# Changing an antibody Fv against a Perkinsus bromo domain-containing protein

The target was a bromo domain-containing protein from Perkinsus, possibly just one domain of it: MPDWERNEYRRLIQRICRHHKDVVEPFINPVPKNVPRYYDVISTPMDIGMIREKLDSFAYASRAEFEGDVRQMLSNAYLYNSPGEYVFERALEFHDLFNEQMNNTVAAVLEKAVQEEEAVMKTKRRRKA

The starting Fv, numbered sequentially along each chain: VH: EVKLVESGGGLVQPGGSLTLSCATSGFYFIDVPMYWVRQTPEKRLEWVAYIFQPVDIIYYSDAVKGRFTISRDNAKNTLFLQMSRLKSEDTAVYYCARNFLGALRYWGQGTSVTVSS VL: DVVMTQTPLSLPVSLGDQASISCRSSQSQLDSDGYFYRHWYLQKPGQSPKLLIYKVSNRASGVPDRFSGSGSGTDFTLKISRVEAEDLGVYFCSQSSSGFPTTFGGGTKLEIK

Backbone model:
């Protein structure tokens, strides 16, 4: 994953966290170990803190890996909680925001990839001339 | 752009069956709760059915439970409502609707169902 | 299910007037650690409902700032500061207490007197 693409995903997470603090609050940190049966039910814990650390440490090879962790975090919330419960409803709202912002981010990523390809082609033409 | 288009409505006799379709585009269909909501001739809005994948949650209102089945074809981005043992009380315009930030942000144009002898 | 009661059922106005529509729910929601899931929709003749206000006071995208929502507990209000011809139609309040299920008020017809 190019560094500029990774930075787009960091900005996406930052925007959601900055503008929707109530929505993200349940997901900022790992679920506490004292939550009843959580770690018996959830085999792949995931939180925003871990996603941000993985972005910062270049741990994601692709967009699909990044999206997979976000979806894992949300799926954990849907599995452990029920419709109408506080965390379930926050997960639905985060899901909505993520999908909306991801659509905008994909458009920006595709545009930048085209610009880089055009710049590489210009450099090759100059050297051959 | 989010787009929802209902189809399959029509005139049917009491006790009959009908299947409604909702074609969707412009969003991650599998990731969002979807509703069927109906509007009666008296213009009252009533939820009918709810589906949410990825956790296979399906709910029905008491008025339709046991008679209607909500389903989806993820490959075709299509939501369905199979209606059976139809009653005159089921006469309505049926909308599919998509939840966003706790509210029904996106609605189709509706498809009309008339149950009459 | 939570019952939503709207008043008035019909609201005749002159263009440029302020309009106010009330909605009362059969159950209260505490706002200290959660949200009030109270929403407003407008249905123009021959159209499907359109979201105006979600979670009490948040305007949906493209909704003019002459629309405002307020309230807490069981009592919620939609106000239109200066009614325009495009605002005419039937207004529905709704709730989705804790997200599910969604129930609707009976509607308020905003019409020219």
């Amino acid at each position: 994953m190019p560094d500029w693409e990774r930075n787009e995903y960091r900005r996406l997470i930052q925007r959601i966290c900055r503008h929707h603090k109530d929505v993200v609050e349940p997901f900022i940190n790992p679920v506490p170990k004292n939550v009843p049966r959580y770690y018996d039910v959830i085999s792949t814990p995931m939180d925003i803190g871990m996603i941000r650390e993985k972005l910062d440490s270049f741990a994601y090879a692709s967009r699909a890996e990044f999206e997979g962790d976000v979806r894992q975090m949300l799926s954990n919330a849907y599995l452990y909680n029920s419709p109408g419960e506080y965390v379930f409803e926050r997960a639905l709202e985060f899901h909505d925001l993520f999908n909306e912002q991801m659509n905008n981010t994909v458009a920006a990523v595709l545009e930048k990839a085209v610009q880089e390809e055009e710049a590489v082609m210009k450099t090759k033409r100059r050297r051959k001339a | 752009e989010v787009k929802l288009v209902e189809s399959g409505g029509g005139l049917v006799q009491p006790g009959g069956s009908l299947t409604l379709s909702c074609a969707t585009s412009g969003f991650y269909f599998i990731d969002v709760p979807m509703y069927w909501v109906r509007q009666t001739p008296e213009k009252r809005l009533e939820w009918v059915a709810y589906i949410f994948q990825p956790v296979d949650i399906i709910y029905y209102s008491d008025a339709v439970k046991g008679r209607f089945t909500i389903s989806r074809d993820n490959a075709k981005n299509t939501l369905f409502l199979q209606m059976s043992r139809l009653k005159s009380e089921d006469t309505a315009v049926y909308y599919c609707a998509r939840n966003f930030l706790g509210a029904l942000r996106y609605w189709g144009q509706g498809t009309s169902v008339t149950v009459s002898s | 299910d939570v019952v939503m009661t709207q008043t008035p059922l019909s609201l005749p106005v002159s263009l440029g007037d302020q309009a106010s529509i009330s909605c009362r729910s059969s159950q209260s929601q505490l706002d200290s650690d959660g949200y009030f899931y109270r929403h407003w929709y407008l249905q123009k003749p021959g159209q499907s409902p359109k979201l105006l206000i979600y979670k009490v006071s948040n305007r949906a995208s493209g909704v003019p700032d002459r629309f405002s929502g307020s309230g807490s507990g069981t009592d919620f209000t939609l106000k239109i500061s200066r009614v325009e011809a495009e605002d005419l139609g039937v207004y529905f309040c709704s709730q989705s207490s804790s997200g599910f299920p969604t129930t609707f008020g009976g509607g308020t017809k905003l019409e020219i007197k």

All structures and effects on binding were computed, not measured.

1. Heavy D31K + heavy N99D + light Y37W made predicted binding far weaker. In the parent sequence, heavy D31 formed a salt bridge with target R71, and light Y37 hydrogen-bonded to target R90 and E93. Lysine beside arginine may have been repulsive, but the candidate could not be placed reliably, leaving the cause uncertain.

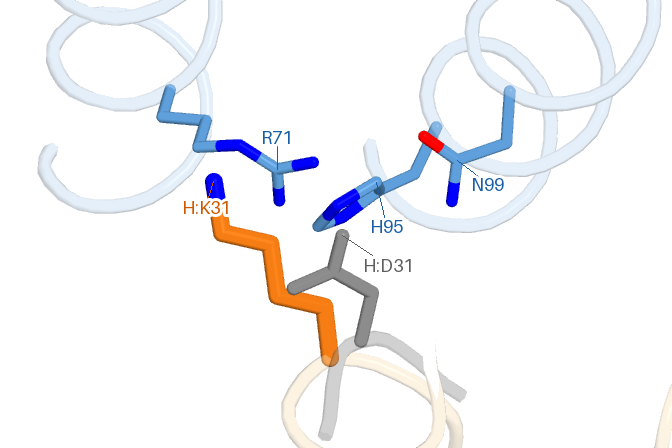
Heavy D31K is overlaid on the parent pose near target R71, H95 and N99, with the old side chain gray, the new orange and the target blue. These views use one predicted model apiece and draw its polar contacts as dashes; the discussion ignores those that don't recur across predictions.

2. With heavy P33V + light Y35T, computed binding went up sharply, and this candidate became the parent sequence. Local contacts did not explain the gain: heavy V33 only grazed target L92, and light T35 lost the tyrosine's contacts with target D22 and R90. Elsewhere, heavy Y28 gained hydrogen bonds to target E67 and N99, suggesting that the interface had settled differently.

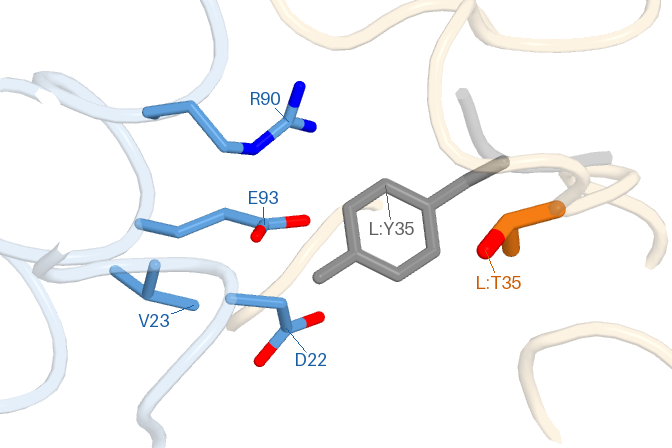
Light Y35T is shown with target D22, V23, R90 and E93.

3. Heavy G102L + light D33N gave a better predicted binder, and both changes were kept. The leucine packed against target E93, where glycine had made no steady contact. Light N33 gave up target R90 but hydrogen-bonded to the backbone of target D22, an acidic neighbour that plausibly suited a neutral amide better than aspartate.

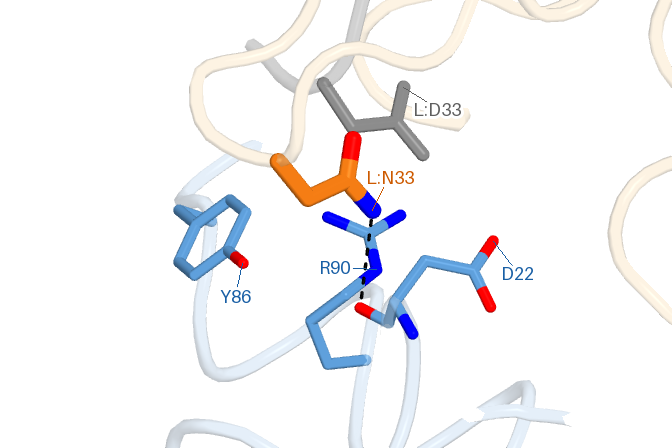
Light D33N is shown with target D22, Y86 and R90.

4. Heavy D31E + heavy F52M + light S32R strengthened predicted binding, and all three entered the parent sequence. The longer heavy E31 preserved the bonds to target R71, H95 and N99. Flexible heavy M52 traded target Y78 and L92 for P83 while keeping F88, and light R32 stayed against target Y86. Heavy P54 also gained packing with target Y78 and H95, and light G99 a backbone hydrogen bond with target G84, so the benefit may have been indirect.

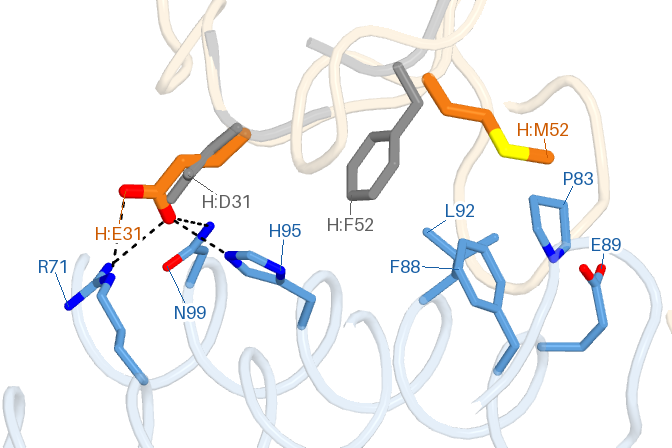
Heavy D31E + heavy F52M appear among target R71, P83, F88, L92 and H95.

5. Light S98I + light G99R left computed binding about level, and the parent sequence stood. Isoleucine packed against target P83, G84, E89 and L92, where serine had made little contact, and both new residues formed backbone hydrogen bonds to target E89. Losing the glycine's bond to target G84 and bringing acidic light D31 near E89 may have offset this.

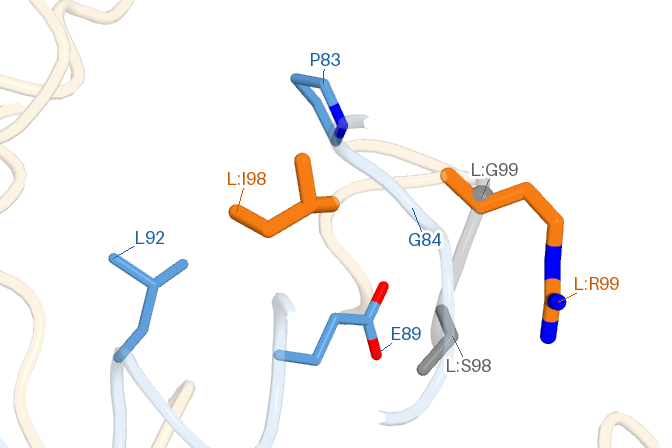
Light S98I + light G99R appear near target P83, G84, E89 and L92, with the parent overlaid on the new pose.

6. Heavy P54L + heavy I57L produced a much poorer predicted binder and was dropped. The proline had rested against target Y78 and H95, and the isoleucine against target P83. Although hydrophobic, neither leucine held a steady contact, suggesting that shape mattered in this loop.

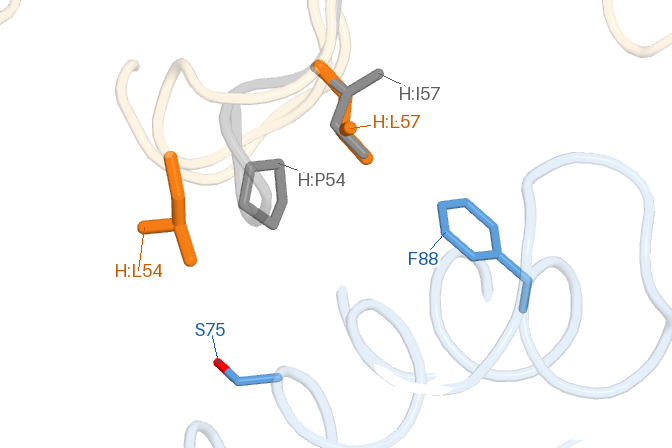
Heavy P54L + heavy I57L appear near target S75 and F88, with the parent overlaid on the new pose.

7. After heavy M52F + heavy V55I + heavy N99A, predicted binding was essentially unchanged, and none was kept. Heavy F52 exchanged target P83 and F88 for Y78 and L92, while heavy P54 lost its packing. Heavy I55 matched valine's contacts with target Y78 and F88, and heavy A99 still only brushed target D96.

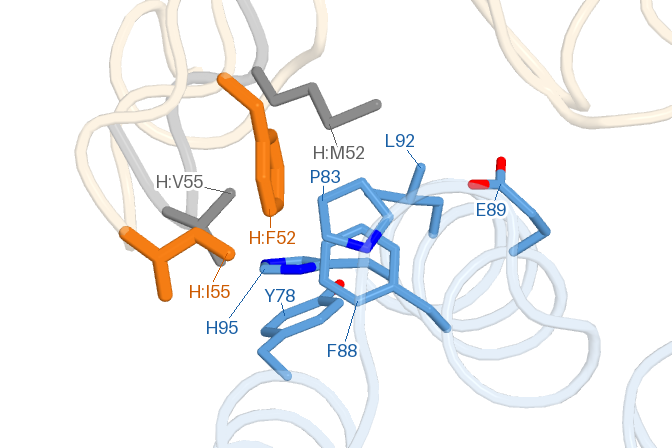
Heavy M52F + heavy V55I are shown with target Y78, P83, F88 and L92.

8. Heavy I57L + light F100P made little difference to computed binding and was not adopted. Leucine maintained the contact with target P83, and light position 100 had no steady contact either way. This tolerance pointed to heavy P54L as the likelier problem in candidate 6.

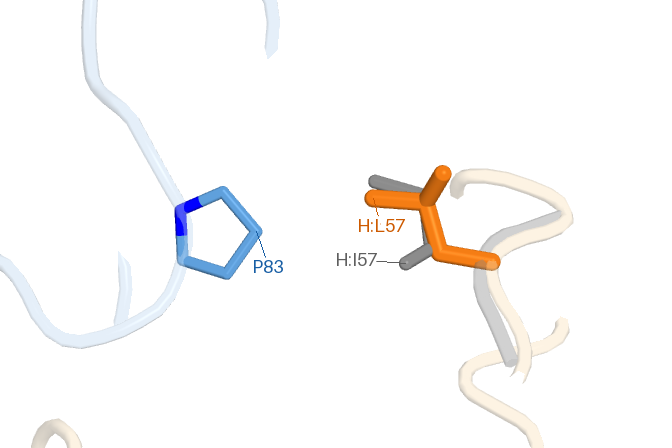
Heavy I57L is shown beside target P83.

9. Heavy I30L + heavy M52F weakened predicted binding, so the parent sequence stayed. Heavy position 30 made no lasting contact before or after. Phenylalanine again left target P83 and reached Y78 and L92 as heavy P54 lost its packing. Candidate 7 had tolerated a similar trade, so these contacts did not fully explain the decline.

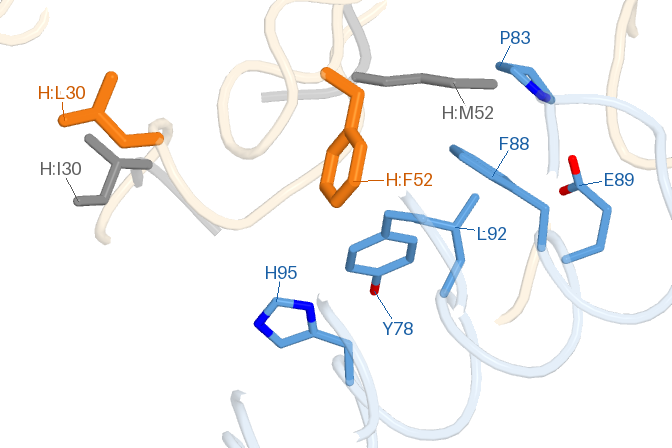
Heavy I30L + heavy M52F are shown with target Y78, P83, F88 and L92.

10. Heavy V33P + light R32Y sent computed binding steeply down and was discarded. The new residues still met target L92 and Y86, respectively, but heavy P54 lost target H95 and light G99 lost its bond to target G84. Together with candidate 2, this hinted that valine suited heavy position 33 better than proline, though neither candidate isolated it.

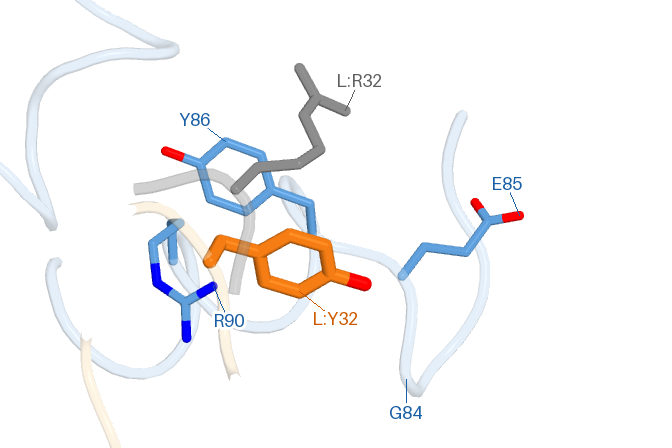
Light R32Y is shown with target G84, E85, Y86 and R90.

11. With heavy F100T + heavy L102W, predicted binding was far weaker, and neither change was retained. The phenylalanine had packed against target D96 and E100, and the leucine against target E93. No dependable pose emerged, so lost packing from the small threonine and crowding from tryptophan remained only possibilities.

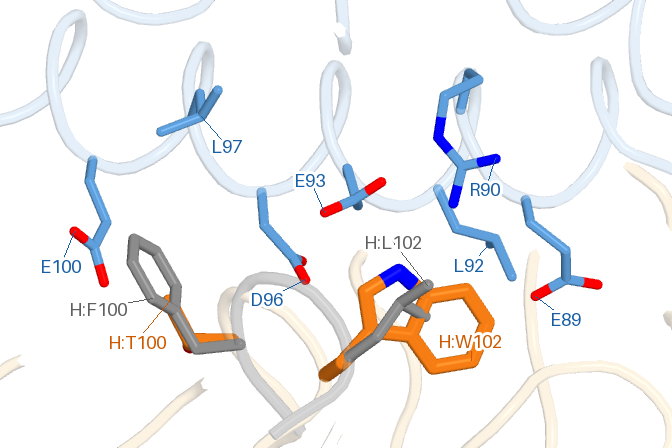
Heavy F100T + heavy L102W are shown with target E93, D96, L97 and E100.

12. Heavy E31N + light K55V was a far poorer predicted binder and was set aside. Heavy E31 had formed a salt bridge with target R71, and light K55 had paired with target D22 and E93. Removing both charges probably cost that attraction, although the modelled complex was too uncertain to confirm it.

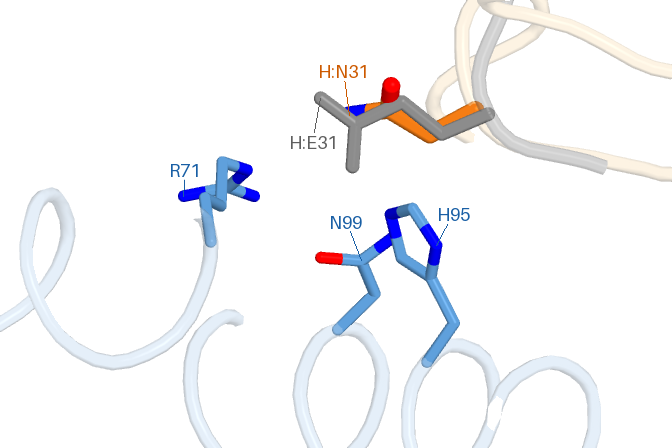
Heavy E31N is overlaid on the parent pose near target R71, H95 and N99.

13. Heavy V33T + heavy L102V + light G99K brought computed binding down sharply and went no further. Polar threonine loosened the packing with target L92, while heavy V102 still reached target E93. Lysine merely skimmed target G84, where glycine had bonded, and light Y37 lost its hydrogen bond to target E93. No single change could be blamed.

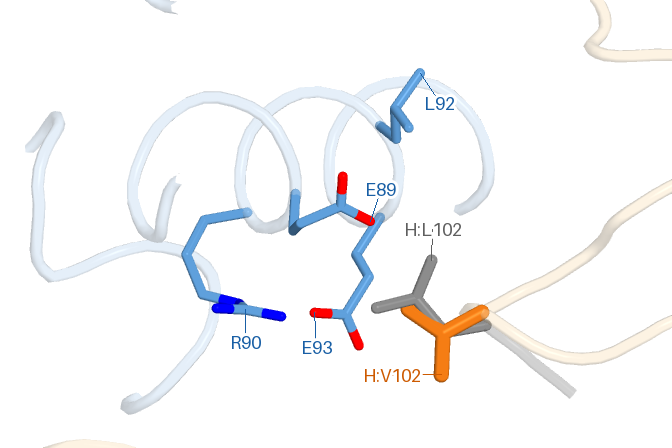
Heavy L102V is shown with target E89, R90, L92 and E93.

14. For heavy Y28D + heavy P54L, predicted binding was much weaker, leaving the parent sequence in place. Aspartate lost the tyrosine's packing with target N99, while leucine lost target Y78 and scarcely reached H95. As in candidate 6, proline's rigid ring may have been needed to shape the loop.

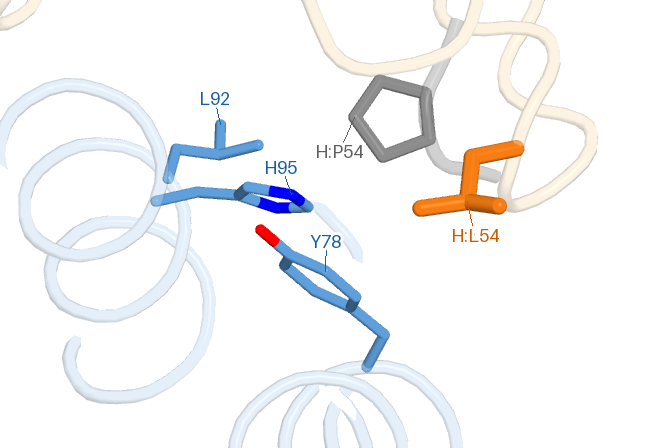
Heavy P54L is shown with target Y78, L92 and H95.

15. Heavy P54G + light T35Y yielded a much poorer predicted binder and was rejected. Glycine lost the proline's contacts, and tyrosine, like threonine, only grazed target D22. The pose shifted, and heavy E31 lost its salt bridge to target R71. A floppier loop may have contributed, as may undoing a change from candidate 2.

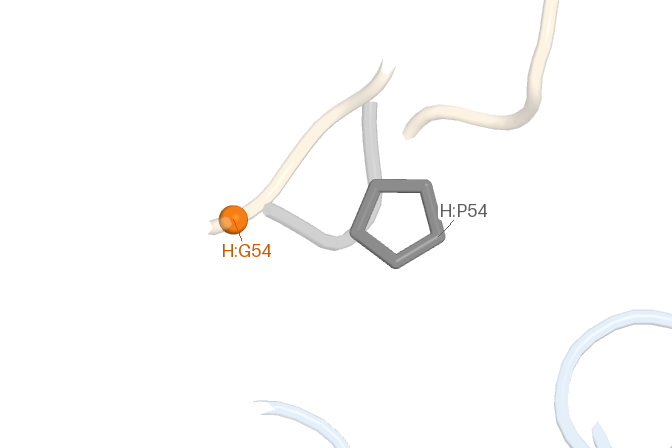
Heavy P54G is shown with the parent overlaid on the new pose and no target residue close enough to draw.

16. Light N33K + light S98D held computed binding roughly steady and was not carried forward. Lysine lost the asparagine's contacts with target D22 and Y86. Light D98 gained a salt bridge to target R90 but sat near acidic target E89, while light D31 lost its own bridge to R90, so gains and losses may have balanced.

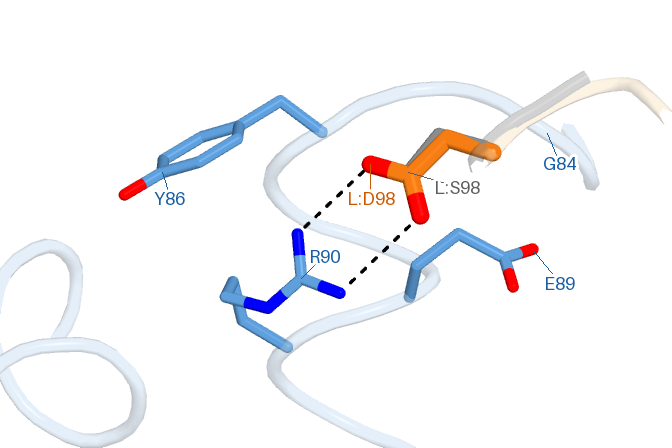
Light S98D is shown with target G84, Y86, E89 and R90.

17. Heavy Y28F + light Y37F gave a comparable predicted binder, and the parent sequence remained. Heavy F28 still packed against target N99. Light F37 lost the hydrogen bonds to target R90 and E93 but kept the packing, suggesting that the rings mattered more than the hydroxyls. A new salt bridge from light R32 to target E25 may also have compensated.

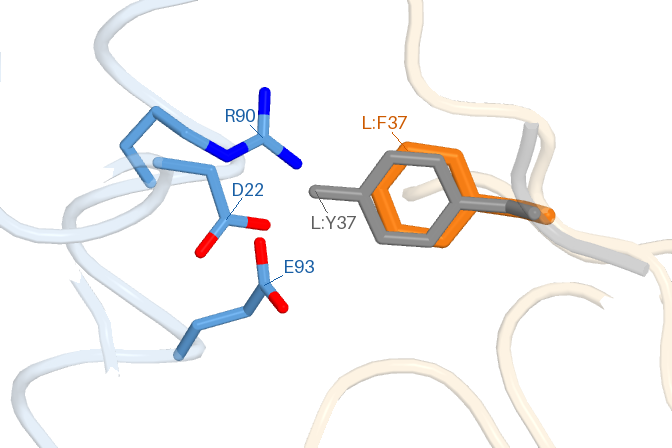
Light Y37F is shown with target D22, R90 and E93.

Candidate 4 was the best overall, with far stronger predicted binding than the start and a confidently modelled interface. It carried heavy D31E + P33V + F52M + G102L and light S32R + D33N + Y35T: VH: EVKLVESGGGLVQPGGSLTLSCATSGFYFIEVVMYWVRQTPEKRLEWVAYIMQPVDIIYYSDAVKGRFTISRDNAKNTLFLQMSRLKSEDTAVYYCARNFLLALRYWGQGTSVTVSS VL: DVVMTQTPLSLPVSLGDQASISCRSSQSQLDRNGTFYRHWYLQKPGQSPKLLIYKVSNRASGVPDRFSGSGSGTDFTLKISRVEAEDLGVYFCSQSSSGFPTTFGGGTKLEIK

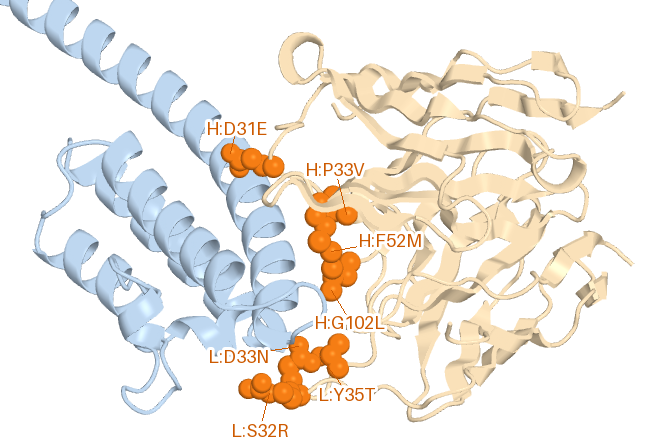
The final complex is shown with the target pale blue, the binder pale orange and side chains that differ from the start as orange spheres.

The predictions favored complementary charges: an acid at heavy 31 for target R71, lysine at light 55 for target D22 and E93, and a light-chain acid near target R90. They also favored nonpolar packing, with heavy V33 on target L92, heavy M52, P54, V55 and I57 across target Y78, P83, F88 and H95, and heavy F100, L101 and L102 along the target helix from E93 to E100. Either tyrosine or phenylalanine served at heavy 28 and light 37, and leucine was tolerated at heavy 57.

Since changes always came in groups, the warnings were inferences. The predictions argued against replacing heavy P54, putting proline or threonine at heavy 33, removing the charge pairing at heavy 31 and light 55, or shrinking heavy 100 while enlarging heavy 102.